# Side-chain swaps in a minibinder against a GntR C-terminal domain

A phenylalanine on a target helix marks the binding site, among valines and leucines bordered by charged residues. The target is a bacterial GntR C-terminal domain-containing protein, and a 68-residue minibinder meets it with two helices. All structures here are computer models, and all effects on binding are predicted from them, not measured.

Target: MELAKSKIVEVYPQSGSVVAPIDYALIEEAWFVRSVLETAVVELACDTVTPEGLEELEHNVKLQEFYREDKDLEKLLELDNEFHQTLFRIAGKQQAYELMRSMMVHFDRVRHMSLNAVSNLKLVEDHRGIFEAVKARDGKLAKQKMERHLERYRVDEEAIRRRYPEYFRDET

Starting binder: MSSSSSSSSSSSFDRLIEKVKEYVEEYEVKLDYAERRGDPSPEKDKRFVDRIGRRIIRLFEEVREEEQ

Co-folded model of the target and the binder:
């Protein structure tokens, strides 16, 4: 555990108290780490989900559907984080969730940037679809839906630099 | 003696590692197909597989061994 965390921290620079420039490579690495772990976890969650877990997931999705109209990005980010974390808990893999976070020094900042770059409507629809696949205990469908969902976070470098030029500084 | 019940606990990572390995292998197949089609270079994605995907597998295997 501690060995894994220290190796991951060395890969990602520490962000300070000021908004640091974003290295596009961090966005891609976060996307890949999430894709590897979350597709595995959601498939396992289909085997282990309880009625209580389904209620938690559905409640979260209903709140996302409500707040997407309000355009409260901070609330939507909170609900998005809770949705994905709940899947790890349902699968009995909370330790894997903590490992995932330790592998990504800028995890919350990269997620926040990615969420702002993609359509909230499509992201909320994805979460509904993932929930329905878990409710049906269809592990293959849940994996496919999670994979497509996370692909939206793989934002094209040129497009994101155009939309958010203030986040990308030329260091060289 | 509490370690004897860990056999059911240690298996909690076995299924996760198995699914992670499946994902990495499937991703490698997608990269090979894209390369054969002549799509724009997937070298950056191959680095992700080598650097991050295999590292995830190794780290979880190490955690599994420490729990045993």
């Amino acid at each position: 555990m501690e060995l894994a965390k220290s190796k991951i921290v060395e890969v990602y620079p520490q962000s300070g108290s000021v908004v640091a420039p974003i290295d596009y490579a961090l966005i891609e690495e976060a996307w890949f780490v999430r894709s590897v772990l979350e597709t595995a976890v959601v498939e396992l969650a289909c085997d282990t989900v309880t009625p209580e877990g389904l209620e938690e997931l559905e409640h979260n999705v209903k709140l996302q559907e409500f707040y997407r109209e309000d355009k409260d990005l901070e609330k939507l980010l909170e609900l998005d984080n809770e949705f994905h974390q709940t899947l790890f808990r349902i699968a009995g893999k909370q330790q894997a969730y903590e490992l995932m976070r330790s592998m990504m020094v800028h995890f919350d900042r990269v997620r926040h940037m990615s969420l702002n770059a993609v359509s909230n409507l499509k992201l909320v629809e994805d979460h509904r679809g993932i929930f329905e696949a878990v409710k049906a205990r269809d592990g293959k469908l849940a994996k496919q839906k999670m994979e497509r969902h996370l692909e939206r976070y793989r934002v094209d470098e040129e497009a994101i630099r155009r939309r958010y030029p203030e986040y990308f500084r030329d260091e060289t | 003696m509490s370690s004897s019940s860990s056999s059911s606990s240690s298996s909690s990572f076995d299924r996760l590692i198995e699914k992670v390995k499946e994902y990495v292998e499937e991703y490698e197949v997608k990269l090979d197909y894209a390369e054969r089609r002549g799509d724009p270079s997937p070298e950056k994605d191959k680095r992700f597989v080598d650097r991050i995907g295999r590292r995830i597998i190794r780290l979880f295997e190490e955690v599994r061994e420490e729990e045993q």

Each trial alters the baseline, the best design up to that point, and is compared with it.

## 1. Position 48

Methionine goes in place of Phe48, which lies on the binder's second helix against target Glu28 and Phe32. The predicted effect on affinity is strongly beneficial, and the swap is kept. Met48 retains both contacts and adds target Trp31, while binder Tyr23 gains a hydrogen bond to target Glu147. A flexible nonpolar chain may fit this aromatic surface better than a rigid ring.

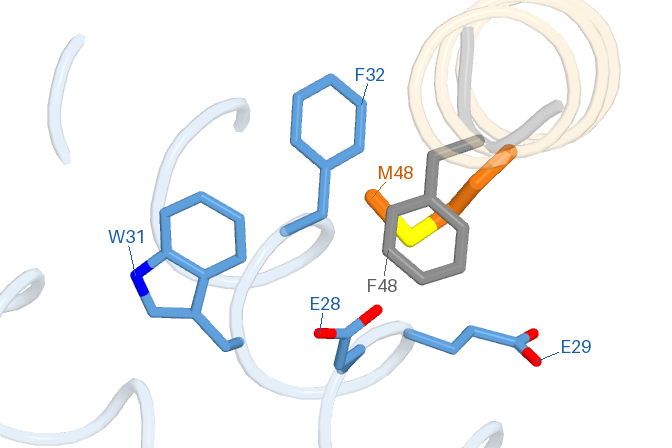
Methionine (orange) in place of Phe48 (gray), with target Glu28, Glu29, Trp31 and Phe32 in blue. Each close-up shows one of several predicted models, with close polar atoms joined by dashes; the text follows the consensus of the predictions, so the two can differ.

## 2. Positions 13 and 27

The first helix takes tryptophan in place of Phe13 and glutamine in place of Tyr27. Phe13 only grazes target Lys93, while Tyr27 touches target Phe32 and hydrogen-bonds to Arg154. This binder is predicted to hold the target more tightly and becomes the baseline. Trp13 spreads over target Lys93, Gln95 and Ala96. Gln27 stays against Phe32 but bonds to target Glu147, and binder Met48 picks up target Glu29. The broader ring, the new hydrogen bond or both could be responsible.

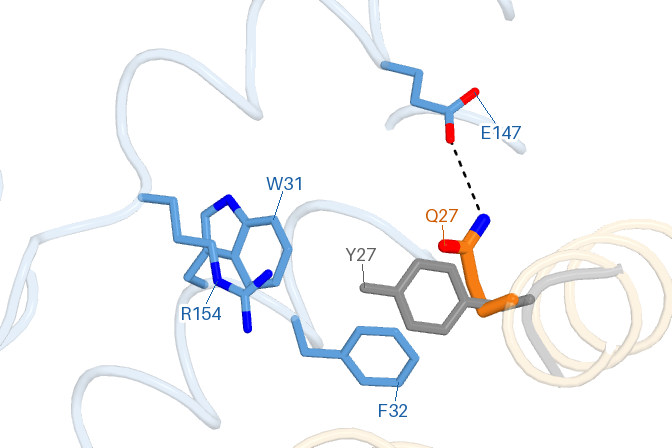
Glutamine in place of Tyr27, with target Trp31, Phe32, Glu147 and Arg154.

## 3. Position 19

Proline goes in place of Lys19, a first-helix residue that touches target Ala40 and forms a salt bridge with Glu43. The swap seems to diminish predicted affinity and is dropped. Pro19 reaches only Ala40, and binder Leu16 loses target Leu44, although contacts appear elsewhere. Lacking a backbone amide hydrogen, proline probably disturbs the helix as well as covering less of the target.

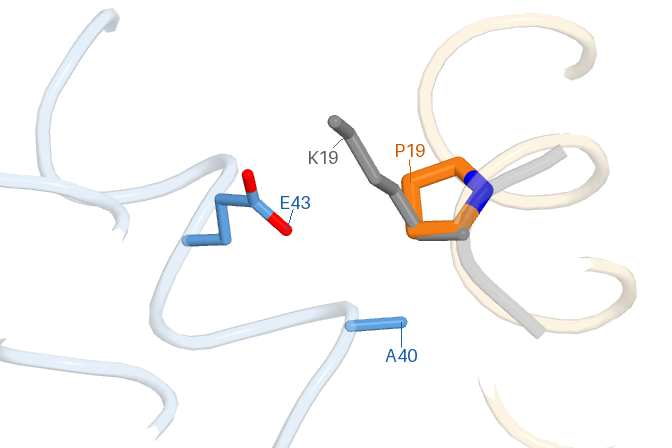
Proline in place of Lys19, with target Ala40 and Glu43.

## 4. Position 67

Near the end of the second helix, tyrosine goes in place of Glu67, which brushes target Gln95. In the model this makes for an essentially unchanged binder, so the baseline stands. Tyr67 rests on Gln95 and hydrogen-bonds to it, while binder Arg55 loses target Met103. A bond at the rim, competing with water, may be worth little.

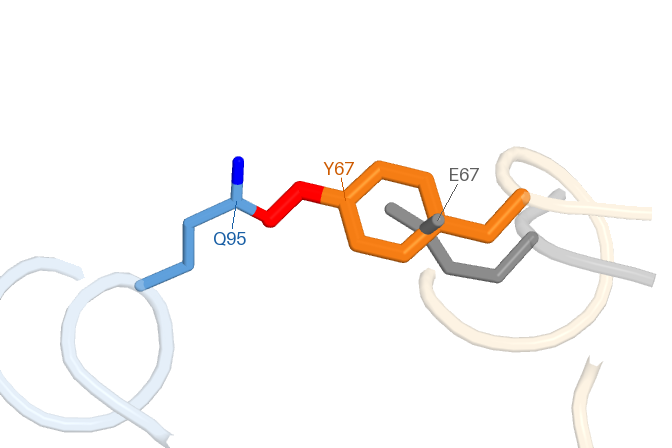
Tyrosine in place of Glu67, with target Gln95.

## 5. Positions 23 and 24

The first helix receives tryptophan in place of Tyr23 and arginine in place of Val24. Tyr23 lies across target Ser35, Val36 and Thr39 and hydrogen-bonds to Glu147, whereas Val24 has no consistent target partner. The computed effect on affinity is detrimental, and neither swap is kept. Trp23 touches only target Phe32 and Val36, and Arg24 finds no lasting contact. Losing the tyrosine's packing and hydroxyl is a plausible cause, though the arginine may contribute.

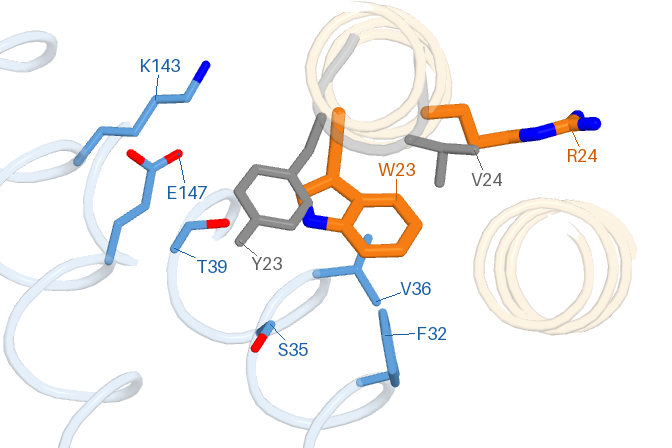
Tryptophan in place of Tyr23 and arginine in place of Val24, with target Phe32, Ser35, Val36, Thr39 and Glu147.

## 6. Position 16

Alanine goes in place of Leu16, which presses from the first helix on target Ala40, Leu44 and Lys93. This binder is expected to bind more tightly and becomes the baseline. Ala16 only skims those residues, but binder Ile52 gains target Val33 and binder Ile56 gains target Leu37. The smaller side chain may let the second helix settle closer, outweighing a new approach of like charges between binder Glu22 and target Glu43.

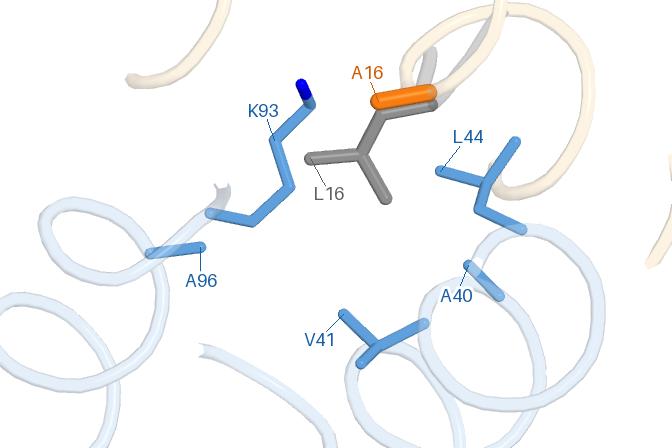
Alanine in place of Leu16, with target Ala40, Val41, Leu44, Lys93 and Ala96.

## 7. Position 52

Tryptophan goes in place of Ile52, on the second helix against target Phe32 and Val33. The swap seems to leave modelled affinity intact and is not adopted. Trp52 adds target Glu29 and Met103, but binder Gln27 loses Phe32, so gains and losses may cancel.

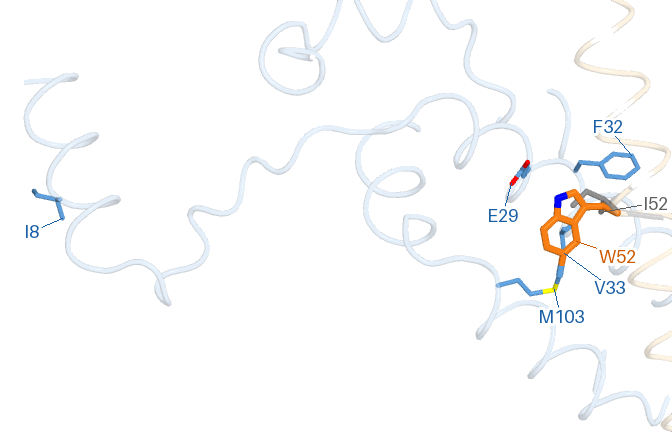
Tryptophan in place of Ile52, with target Glu29, Phe32, Val33 and Met103.

## 8. Position 44

Arginine goes in place of Lys44, a second-helix residue with no persistent target contact in the baseline. The prediction is for much the same binder, and lysine stays. Arg44 forms a salt bridge with target Glu157, which perhaps only repays the cost of ordering a long, hydrated side chain.

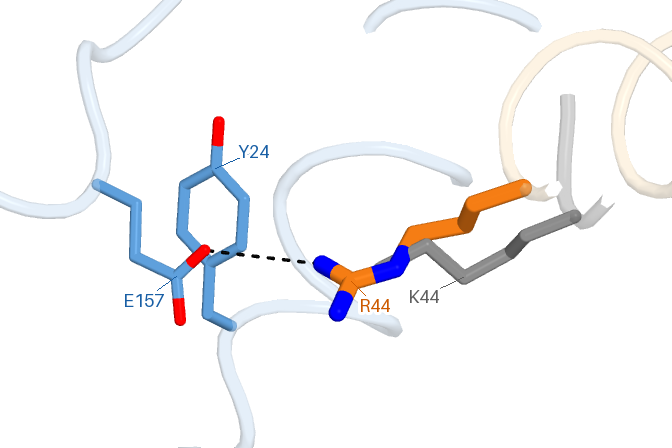
Arginine in place of Lys44, with target Tyr24 and Glu157.

## 9. Position 45

Leucine goes in place of Asp45, which sits on the second helix near target Glu28 and forms a salt bridge with target Arg154. The predicted effect on affinity is severely detrimental, and the swap is discarded. The variant cannot be placed reliably on the target, so its contacts are unknown. Leucine cannot pair with arginine's charge, which suggests that the bridge helps position the binder.

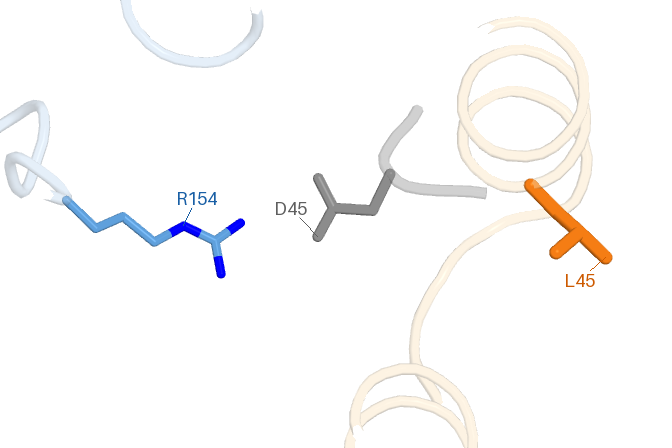
Leucine in place of Asp45, overlaid on the baseline's pose, with target Arg154.

## 10. Positions 19 and 63

This trial combines phenylalanine in place of Lys19 with isoleucine in place of Val63. Lys19 touches target Ala40 and Leu44 and pairs with Glu43, while Val63, late in the second helix, meets target Gln95. The variant is predicted to bind much like the baseline and is set aside. Both new residues keep their predecessors' packing partners, though the Glu43 salt bridge disappears. Elsewhere, binder Glu22 pairs with target Lys140 and binder Trp13 loses Gln95. These changes may balance out.

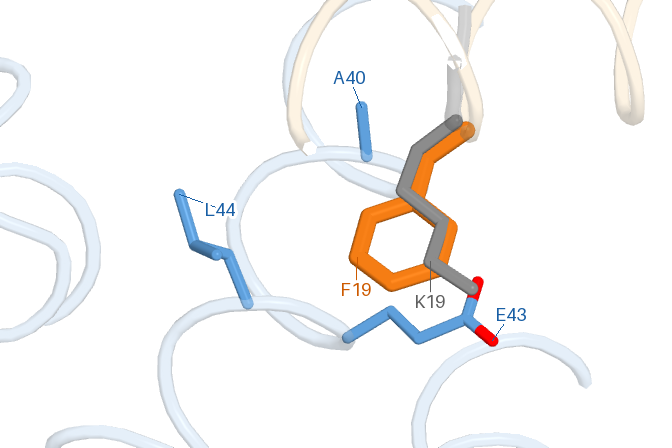
Phenylalanine in place of Lys19, with target Ala40, Glu43 and Leu44.

## 11. Position 19

Phenylalanine in place of Lys19 is now the only swap, facing the same target Ala40, Glu43 and Leu44. It appears to preserve computed affinity, and the baseline stands. Phe19 covers all three, although binder Trp13 loses target Gln95 and binder Arg15 loses Leu44. The salt bridge seems dispensable when a ring supplies the packing.

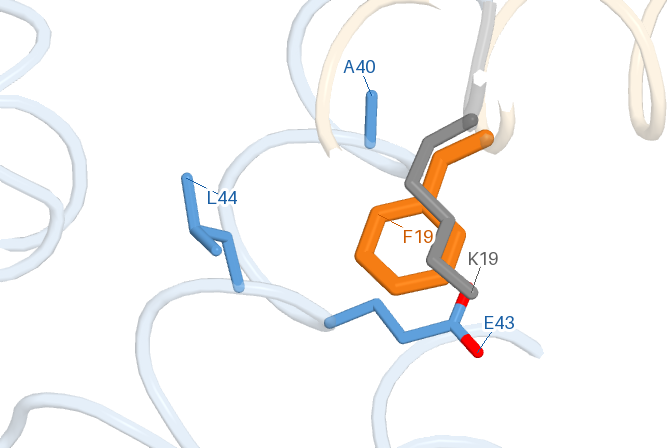
Phenylalanine in place of Lys19, beside target Ala40, Glu43 and Leu44.

## 12. Position 23

Lysine goes in place of Tyr23, which spans target Ser35, Val36, Thr39 and Glu147. In the model this makes for a far worse binder, so tyrosine stays. Lys23 hydrogen-bonds to Ser35, touches Val36 and forms a salt bridge with Glu147, but misses Thr39. Binder Gln27 and Lys30 both lose their bonds to Glu147. One new charge pair apparently cannot replace the ring and the polar network around it.

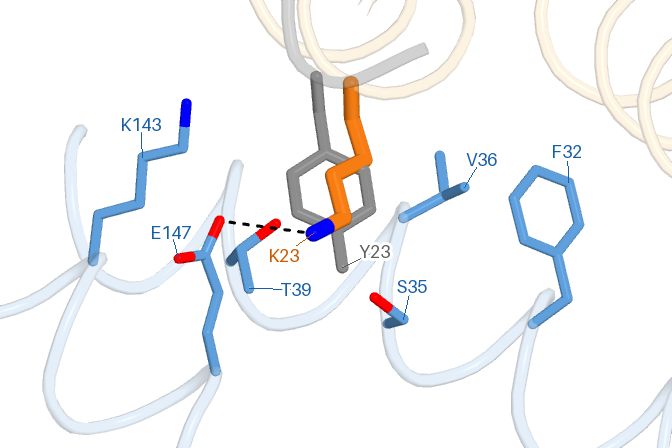
Lysine in place of Tyr23, with target Ser35, Val36, Thr39 and Glu147.

## 13. Position 19

Glutamate goes in place of Lys19, the partner of target Ala40, Glu43 and Leu44. The expected effect on affinity is strongly detrimental, and the swap is rejected. Glu19 packs only against Ala40 and brings its negative charge close to Glu43. Since phenylalanine is tolerated here, repulsion and reduced packing are likelier causes than the missing salt bridge alone.

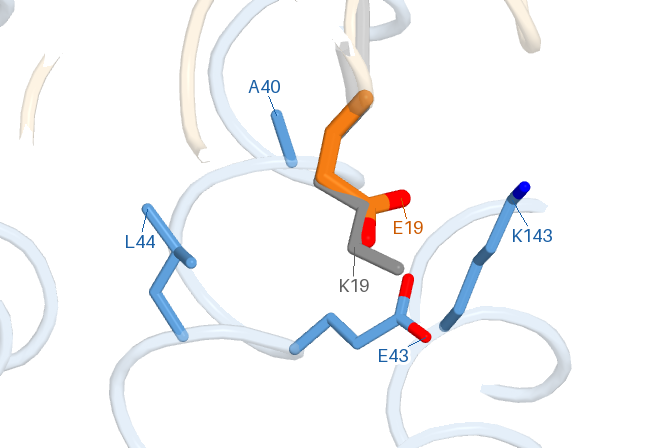
Glutamate in place of Lys19, with target Ala40, Glu43, Leu44 and Lys143.

## 14. Position 63

Isoleucine in place of Val63, which touches target Gln95, is tried alone. This binder is predicted to bind about as well as the baseline and is not carried forward. Ile63 also reaches target Leu99, but one extra carbon probably buries too little surface to matter.

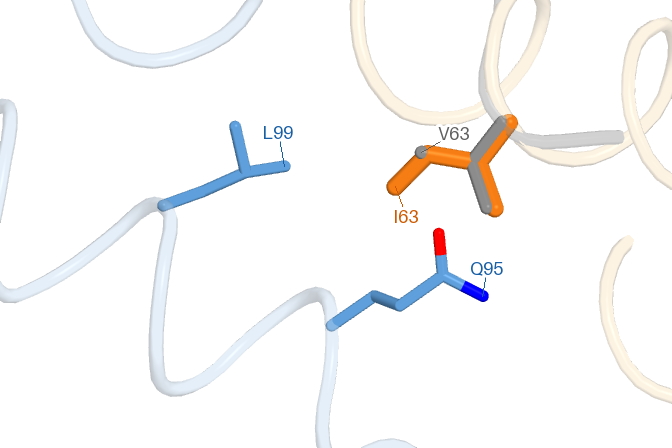
Isoleucine in place of Val63, with target Gln95 and Leu99.

## 15. Position 66

Serine goes in place of Glu66, near the end of the second helix and without a regular target partner. The swap seems to leave predicted affinity as it is, and glutamate stays. Ser66 makes no stable contact either, suggesting that the position lies outside the interface.

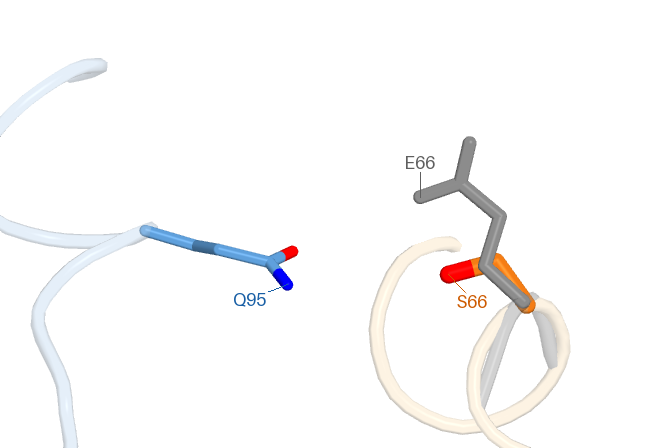
Serine in place of Glu66, with target Gln95.

## 16. Position 15

Leucine goes in place of Arg15, a first-helix residue that leans on target Leu44 and forms a salt bridge with Asp47. The computed result is an essentially unchanged binder, and the baseline is retained. Leu15 keeps the Leu44 contact without the bridge, implying that this charge pair adds little or that leucine's packing compensates.

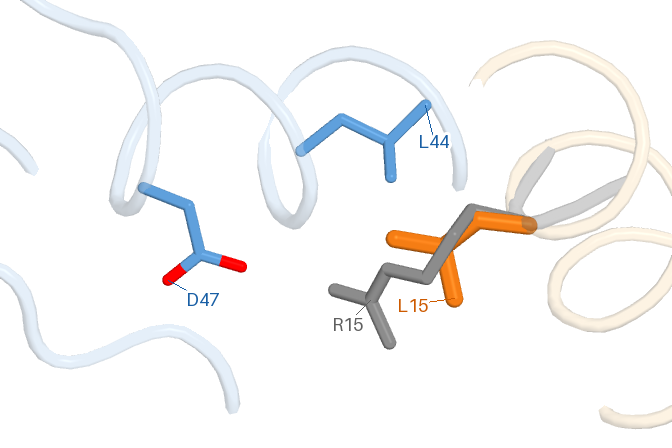
Leucine in place of Arg15, with target Leu44 and Asp47.

## What the target wants from a binder

The best design comes from trial 6. It carries tryptophan in place of Phe13, alanine in place of Leu16, glutamine in place of Tyr27 and methionine in place of Phe48. It is predicted to bind far better than the start, and its interface is modelled with confidence.

Final binder: MSSSSSSSSSSSWDRAIEKVKEYVEEQEVKLDYAERRGDPSPEKDKRMVDRIGRRIIRLFEEVREEEQ

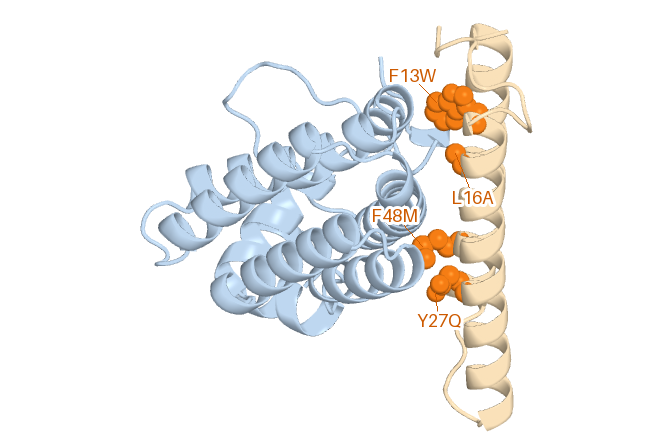
The final complex, with the target pale blue, the binder pale orange and the side chains that differ from the start as orange spheres.

The predictions favor a nonpolar core in which fit matters more than bulk, with flexible methionine at binder position 48 against target Phe32 and small alanine at 16. Binder Val20, Ile52, Ile56 and Phe60 cover the target's nonpolar stretch around Val33, Val36, Leu37 and Leu99, though only Ile52 is varied, and enlarging it brings no gain. Binder Trp13 and Gln27 are favored as a pair.

Around that core, the predictions favor tyrosine at 23, bonded to target Glu147, and aspartate at 45, facing target Arg154. Position 19 accepts lysine or phenylalanine, both of which span target Ala40, Glu43 and Leu44. The swaps tried at 15, 44, 63, 66 and 67 make little difference, even when they add contacts. The choices to avoid are proline or glutamate at 19, leucine at 45, lysine at 23, and tryptophan at 23 combined with arginine at 24.